# Editing an antibody against a DUF952 protein

The target is a DUF952 domain-containing protein from Euzebya.

Target sequence: MTAGPVIVHVIGRDEWAAVADVLAPASLEVEGFVHCADPDQVAGVIERYYADRDDLLLLQIDVGRVEAPIVREDTTGRGEAFPHVYGPIPRAAVVDVTPA

Starting antibody Fv, with each chain numbered sequentially: VH: QVQLVESGGGVAQPGRSLRLSCAASGFTFSEEAMHWVRQAPGKGLEWVAGIWSDGSKKYYTDSVKGRFTISRDNSRSTLYLDINSLRAEDTAVYYCARFELLWEFGFEALWGLGTLVTVSS VL: DIQVTQSPSSLSAFVGDRVTITCRASQGIYKYLNWYQQKPGRAPKLLISSATSLQRGVPSRFTASGSGTHFTLTISSLQPEDFATYYCQQVHQFPLGAFGGGTKVDIK

Predicted structure:
């Protein structure tokens, strides 16, 4: 059917509003990848890293529309691997946007 | 308050063994990867070993592989370094450290006060 | 293994001087580079993370730049409390972190 596997990127409303053709957060330059989560990981990410924010959106990203490598890795040693996207994500790969 | 306190240093003869301990407080130790870094007198910093939060993965610098064992007891919030077959070049201050790569980049470092290991005949 | 090399290994300077310390990585590490200050008998203090981000409480006379393989730490006007040894640390292959050899900054 139309839906493929999705991964989720957490973003602020103002930052999302500034995205035009591609999603290329600062982490891409600093770390080499875009931080994403599988859908079942999102609640934990919000609780651990974004508990004090009320301006967040969840970007549902269609994996099939992402050309950059997606590597699931645990870079922090906390026992949980996350999907890291090693390149910019086309805006067209974002198939849904919901409040966090 | 958040802190790391090392103990177990001292004077030892070559070929002997020594256990260093690092007591952690003020944070959830079981959620953090931990490290040992050493510094020989008058020399630079040398990363020695690291361990994942659940102890599932352990890493060592080449010069200590096969002689050093990093371990942790999460129920006691304690990090260990077992140093076997001590050599003169192991003489150093040993620091316990928490190095944390933050989500969406960033970095935090917490260091202990250090414990001195002296290897002499 | 990713190695980092620092230069110079030591320098002497007057209070008020501008000093620059360089760190080079053996391969590209994006911005996975930290800078530390260490005074005798103390643990290292993190000054800069992610190549350019100043830590809380660090004076604005400290600045850093770089990405990839070439990084600098600059002190724009050296103060008496800045005489210390400075280390860079790469964390690209976390948890394996390599430190530079250090730069001792002495009073002239």
């Amino acid at each position: 059917m139309t839906a493929g596997p999705v991964i989720v990127h957490v973003i602020g409303r103002d930052e999302w509003a500034a995205v035009a053709d591609v999603l290329a957060p600062a982490s891409l330059e600093v770390e080499g990848f875009v931080h994403c989560a599988d859908p079942d990981q999102v609640a934990g990410v919000i609780e651990r890293y974004y508990a004090d924010r009320d301006d967040l959106l969840l970007l549902q990203i269609d994996v099939g529309r992402v050309e950059a490598p997606i590597v699931r890795e645990d870079t922090t040693g906390r026992g949980e691997a996350f999907p890291h996207v090693y390149g910019p994500i086309p805006r067209a790969a974002v198939v849904d946007v919901t409040p966090a | 308050q958040v802190q790391l306190v090392e103990s177990g240093g001292g004077v030892a003869q070559p070929g002997r063994s020594l256990r260093l301990s690092c007591a952690a407080s003020g944070f959830t130790f079981s959620e953090e990867a931990m490290h040992w870094v050493r510094q020989a007198p008058g020399k630079g910093l040398e990363w020695v070993a690291g361990i994942w939060s659940d102890g599932s993965k352990k890493y060592y610098t080449d010069s200590v592989k096969g002689r050093f064992t990093i371990s942790r007891d999460n129920s006691r919030s304690t990090l260990y370094l077992d140093i076997n077959s001590l050599r003169a070049e192991d003489t150093a201050v040993y620091y316990c450290a928490r190095f944390e790569l933050l989500w969406e980049f960033g970095f935090e470092a917490l260091w202990g006060l250090g414990t001195l290991v002296t290897v002499s005949s | 293994d990713i190695q980092v090399t620092q230069s110079p290994s030591s320098l002497s300077a007057f209070v008020g001087d501008r000093v620059t310390i360089t760190c080079r990585a053996s391969q590209g590490i994006y911005k996975y580079l930290n800078w530390y200050q260490q005074k005798p008998g103390r643990a290292p203090k993190l000054l800069i993370s992610s190549a350019t981000s100043l830590q809380r409480g660090v004076p604005s006379r400290f600045t850093a730049s770089g990405s990839g393989t070439h990084f600098t730490l600059t002190i724009s006007s050296l103060q008496p409390e800045d005489f210390a040894t400075y280390y860079c640390q790469q964390v690209h292959q976390f948890p394996l972190g390599a430190f530079g050899g250090g730069t001792k900054v002495d009073i002239k």

All structures and binding effects here are computed estimates, and only experiments could confirm them.

## Light Y32T

Light Tyr32 lies against target Glu31 and hydrogen-bonds to its backbone. What does Y32T do to binding?

The design is predicted to bind better and becomes the parent, the basis for further edits. Threonine keeps the packing without the hydrogen bond. Heavy Glu31, Ala33 and Leu101 gain contacts with target Arg78, Gly77 and Thr75, respectively, so the smaller residue may let the antibody settle closer.

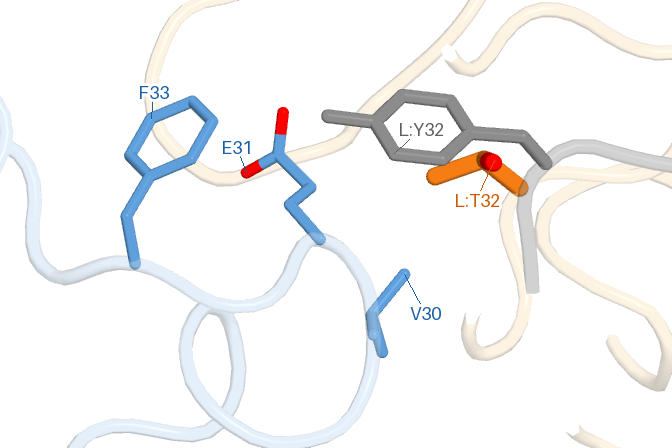
Light Y32T, with the old side chain gray, the new one orange, and target Val30, Glu31 and Phe33 blue. These views use one predicted model apiece and draw its polar contacts as dashes; the text goes by what most predictions agree on, which may be fewer bonds.

## Heavy S53A and E104M

Heavy Ser53 hydrogen-bonds to the backbone of target Gly77 and Arg78, while heavy Glu104 only grazes the region around target His35 and Tyr50. How do S53A and E104M fare together?

Predicted binding is about the same, and the parent stays. Alanine keeps the backbone bond to Gly77 but loses the hydroxyl's bonds, and methionine rests on Tyr50. A loss and a gain may cancel, or neither edit may matter much.

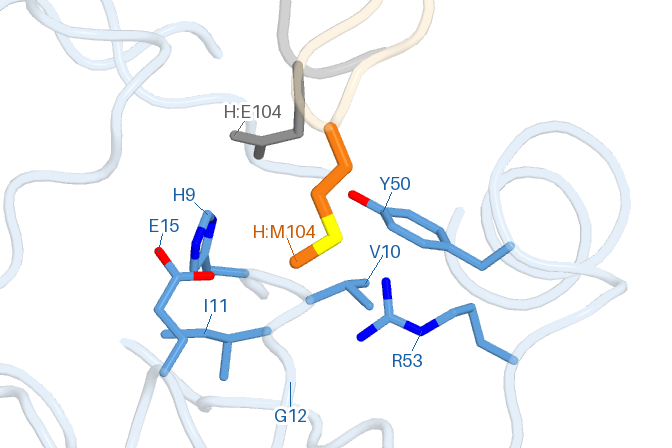
Heavy E104M near target His9, Val10 and Tyr50.

## Heavy L101T and light G97T

Heavy Leu101 packs against target Thr75, and light Gly97 has no lasting target contact. What follows from L101T with G97T?

This pair is predicted to bind better, and both edits enter the parent. Heavy Thr101 only brushes target Tyr49, Thr75, Thr76 and Arg78, and light Thr97 stays out of contact. The contacts do not explain the gain, and this design cannot separate the edits.

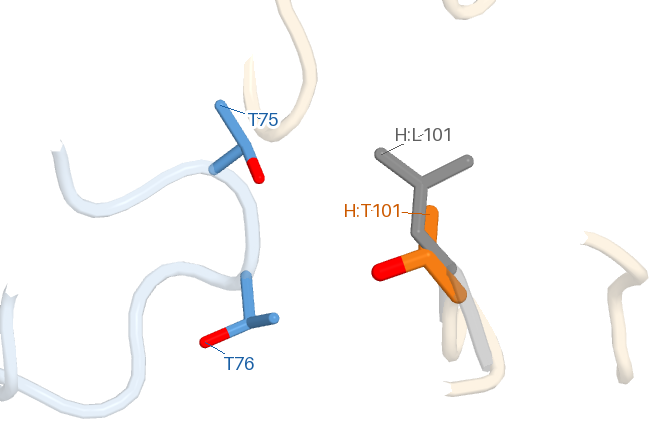
Heavy L101T beside target Thr75 and Thr76.

## Heavy A33S

Heavy Ala33, in CDR-H1, sits against target Gly77. Does adding a hydroxyl through A33S matter?

Predicted binding hardly changes, so the parent keeps alanine. Serine makes the same contact and finds no hydrogen-bond partner on the target, which suggests that either small residue fits.

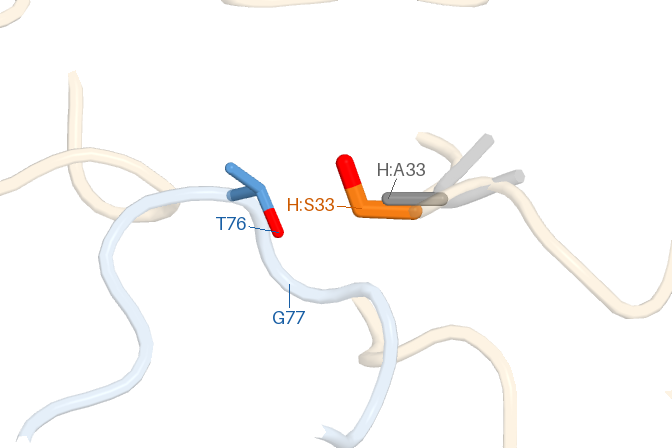
Heavy A33S beside target Thr76 and Gly77.

## Heavy S53V and light F94T

Heavy Ser53 bonds to the backbone of target Gly77 and Arg78, and light Phe94 leans on target Thr76. What is the joint effect of S53V and F94T?

The design is predicted to bind worse and is set aside. Valine lacks serine's side-chain hydrogen bonds, while threonine trades the ring's packing for a bond to the backbone of target Thr75. Either edit could be responsible, though the earlier design with heavy Ala53 lost the same hydroxyl without a net cost.

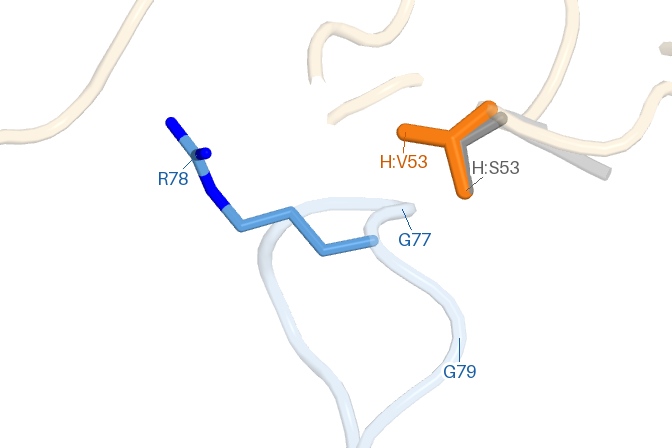
Heavy S53V beside target Gly77, Arg78 and Gly79.

## Light P95F

Light Pro95, in CDR-L3, makes only faint contact with target Thr76 and Gly77. How does P95F change things?

With phenylalanine the antibody is predicted to bind better, and this becomes the parent. The ring packs against both residues, probably covering surface that proline could hardly reach. Glycine has no side chain, so its exposed backbone suits a flat ring. The gain comes despite a lost backbone bond between heavy Phe105 and target Glu31.

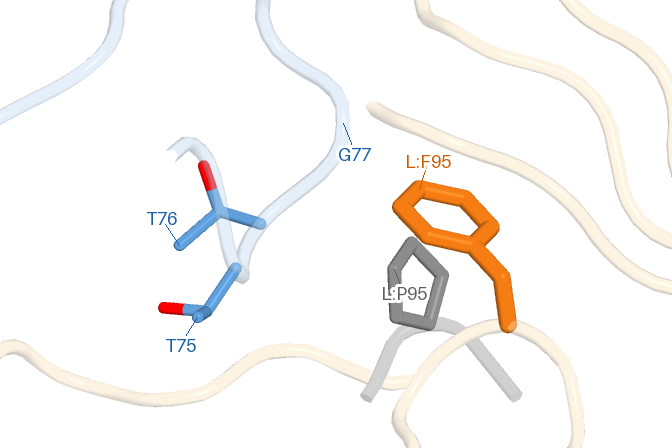
Light P95F beside target Thr75, Thr76 and Gly77.

## Heavy W103M

Heavy Trp103, in CDR-H3, contacts target His35, Cys36, Val45, Tyr49, Tyr50 and Phe82, with a backbone hydrogen bond to His35. What happens with W103M?

The design is predicted to bind far worse, and tryptophan stays. No reliable bound structure emerges. Methionine is hydrophobic too, but its thin, flexible chain probably cannot replace a broad, rigid ring in this largely aromatic pocket.

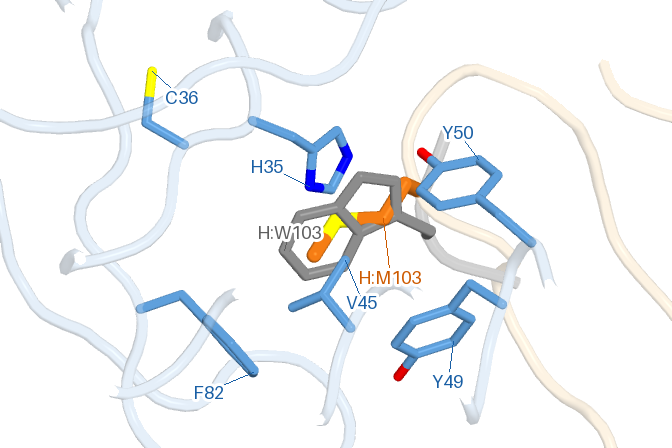
Heavy W103M among target His35, Val45, Tyr49, Tyr50 and Phe82.

## Light T32Y

Light Thr32 rests against target Glu31. How does the current parent respond to T32Y?

It is predicted to bind far worse, so threonine remains. The model cannot place this antibody with confidence. Tyrosine was accommodated in the starting design, so its bulk may be harder to fit after the intervening edits. Both comparisons favor threonine.

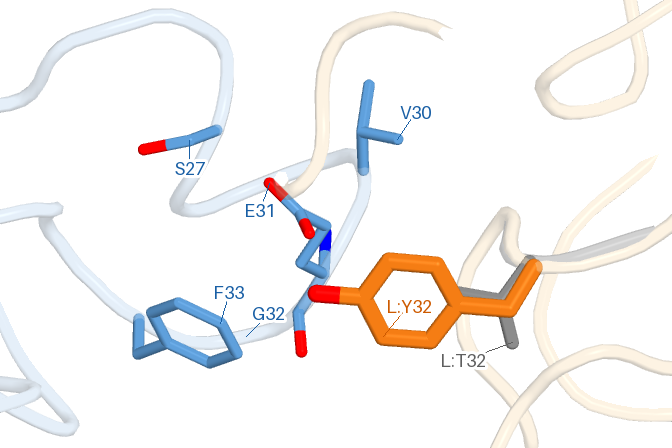
Light T32Y overlaid on the parent's pose, near target Val30, Glu31 and Gly32.

## Light F94W

Light Phe94 packs against target Thr76. What comes of enlarging its ring with F94W?

The tryptophan design is predicted to bind far worse and is dropped. Without a trustworthy pose, its contacts are unknown. One possibility is that the larger ring has too little room between the target loop and neighboring light Phe95.

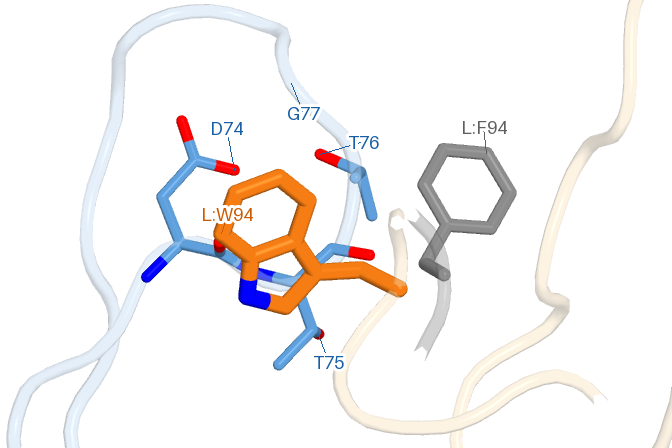
Light F94W overlaid on the parent's pose, near target Thr75, Thr76 and Gly77.

## Light Y30H

Light Tyr30, in CDR-L1, covers target Glu31 and Gly32. Where does Y30H leave binding?

The new design is predicted to bind better and takes over as parent. Histidine touches the same residues. Elsewhere, heavy Glu104 gains contact with target Val30, and heavy Trp103 loses contact with target Tyr50. A smaller polar ring may suit this acidic edge, but the contacts offer no clear explanation.

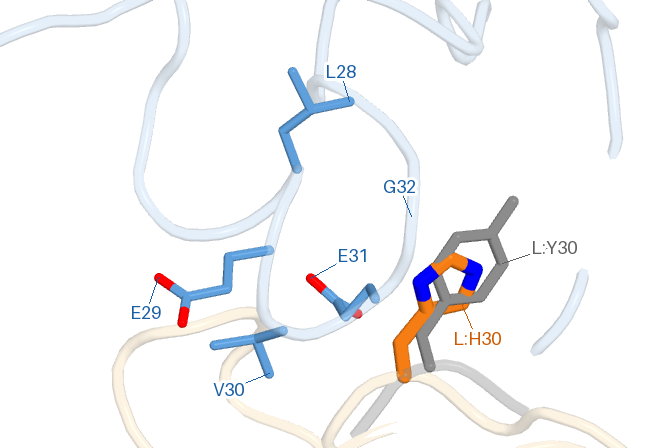
Light Y30H beside target Glu29, Glu31 and Gly32.

## Heavy E100Y

Heavy Glu100 lies against target Arg48 and forms a salt bridge with it. What is the result of E100Y?

The antibody is predicted to bind worse, and glutamate is retained. Tyrosine packs against target Arg78 and hydrogen-bonds to it, while heavy Glu31 picks up a salt bridge to Arg48. Even so, these neighboring arginines seem to prefer a negative charge at heavy position 100.

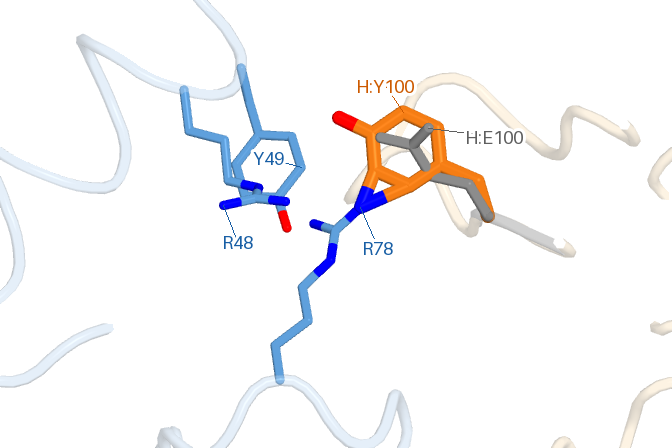
Heavy E100Y near target Arg48, Tyr49 and Arg78.

## Heavy T101L

Heavy Thr101 now touches target Thr76. What does T101L do with light Thr97 still in place?

Leucine is predicted to bind worse, leaving the parent unchanged. It also touches Thr76, but heavy Glu104 loses its contacts with target Ala26, Ser27 and Val30, so the longer side chain may shift CDR-H3. This supports a role for heavy Thr101 in the earlier paired gain, while light Thr97's contribution remains unknown.

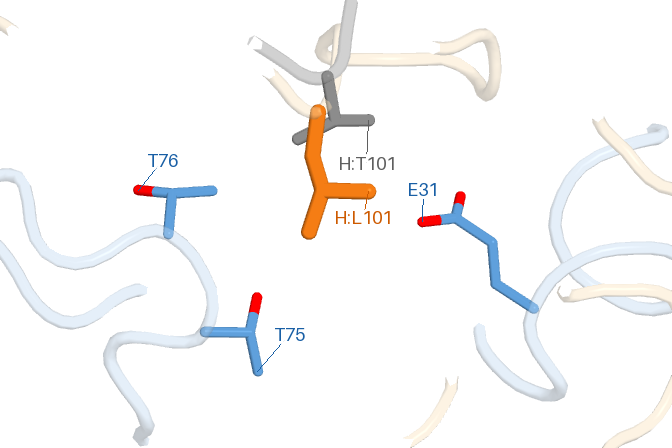
Heavy T101L near target Glu31, Thr75 and Thr76.

## Heavy E104G

Heavy Glu104 packs against target Ala26, Ser27 and Val30, close to the like charge of target Glu31. What if E104G removes its side chain?

The prediction is essentially level, and the parent stands. Glycine makes a backbone hydrogen bond to target His35, and heavy Trp103 gains contact with target Tyr50 and Phe82. These gains, with relief from charge repulsion, may balance the lost packing.

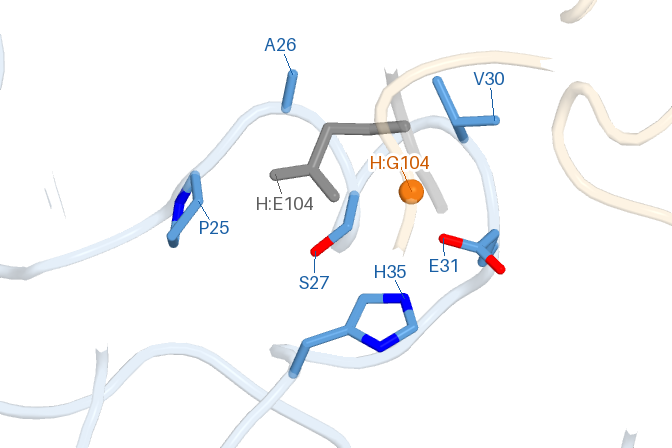
Heavy E104G near target Ala26, Ser27, Val30, Glu31 and His35.

## Heavy E104Q and light T32S

Heavy Glu104 lies along target Ala26, Ser27 and Val30, and light Thr32 meets target Glu31. How do E104Q and T32S combine?

Together they are predicted to bind worse, and neither is kept. Glutamine hydrogen-bonds to target Tyr50 and the backbone of Val10. Serine bonds to the backbone of target Val30 but gives up the packing on Glu31. Since heavy position 104 tolerated glycine, the loss of threonine's methyl group is a plausible cause, though neither edit was tested alone.

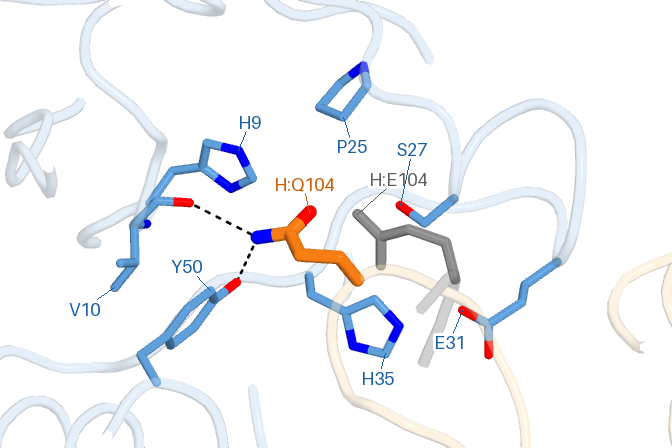
Heavy E104Q near target Val10, His35 and Tyr50.

## Light F95T

Light Phe95 spans target Thr76 and Gly77. How does the design fare with F95T?

It is predicted to bind worse, so phenylalanine stays. Threonine scarcely reaches either residue, much like the original proline. Both results suggest that this position needs a side chain large enough to cover the loop.

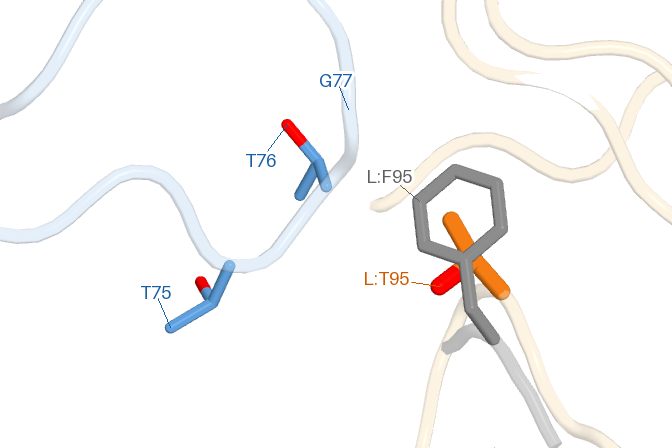
Light F95T beside target Thr75, Thr76 and Gly77.

## Heavy W52E

Heavy Trp52, in CDR-H2, lies against target Asp74 and Gly77. What effect does W52E have?

This design is predicted to bind far worse and is not carried forward. Glutamate still touches Gly77 but brings a negative charge near Asp74, and heavy Ser53 loses its side-chain bond to Gly77 and its packing on target Arg78. Repulsion and the missing ring probably loosen the hold on this loop.

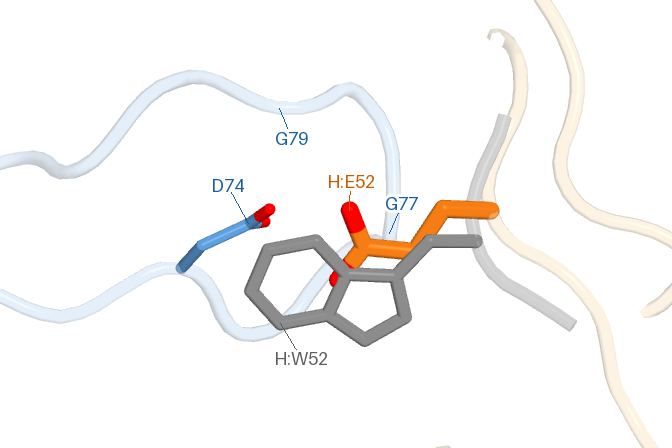
Heavy W52E near target Asp74, Gly77 and Gly79.

## The final design

The best design carries heavy L101T and light Y30H, Y32T, P95F and G97T. It is predicted to bind far better than the starting antibody, with a confidently modelled interface.

Final sequence: VH: QVQLVESGGGVAQPGRSLRLSCAASGFTFSEEAMHWVRQAPGKGLEWVAGIWSDGSKKYYTDSVKGRFTISRDNSRSTLYLDINSLRAEDTAVYYCARFETLWEFGFEALWGLGTLVTVSS VL: DIQVTQSPSSLSAFVGDRVTITCRASQGIHKTLNWYQQKPGRAPKLLISSATSLQRGVPSRFTASGSGTHFTLTISSLQPEDFATYYCQQVHQFFLTAFGGGTKVDIK

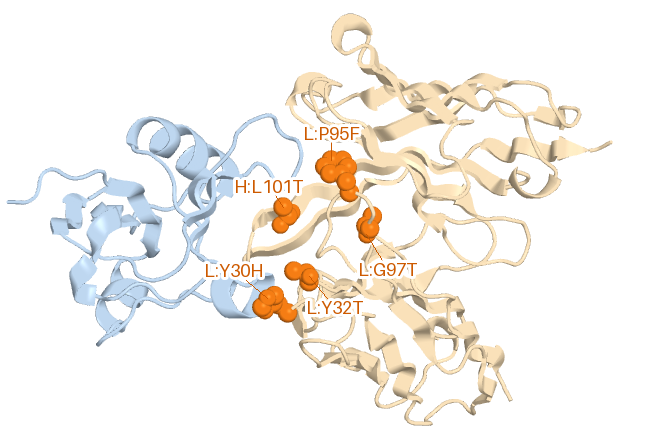
The final complex, with the target pale blue, the antibody pale orange and the changed side chains as orange spheres.

## What this target wants from a binder

The predictions favor large aromatic anchors. Heavy Trp103 occupies the pocket formed by target His35, Val45 and Tyr49, while heavy Trp52 and light Phe94 and Phe95 cover the target loop from Asp74 to Gly77. Heavy Ser53 hydrogen-bonds to that loop's backbone, and compact threonine is preferred to leucine at heavy position 101.

Charges are best matched locally. In the model, heavy Glu32 and Glu100 face the patch formed by target Arg48 and Arg78, and light Lys31 pairs with target Glu29, although only Glu100 was tested by an edit. Beside target Glu31, histidine at light position 30 and threonine at light position 32 both do better than tyrosine. Heavy positions 33 and 104 allow some variation.

The predictions argue against shrinking heavy Trp103 or light Phe95, enlarging light Phe94 to tryptophan, replacing heavy Glu100 with tyrosine, or putting an acid in place of heavy Trp52 beside target Asp74.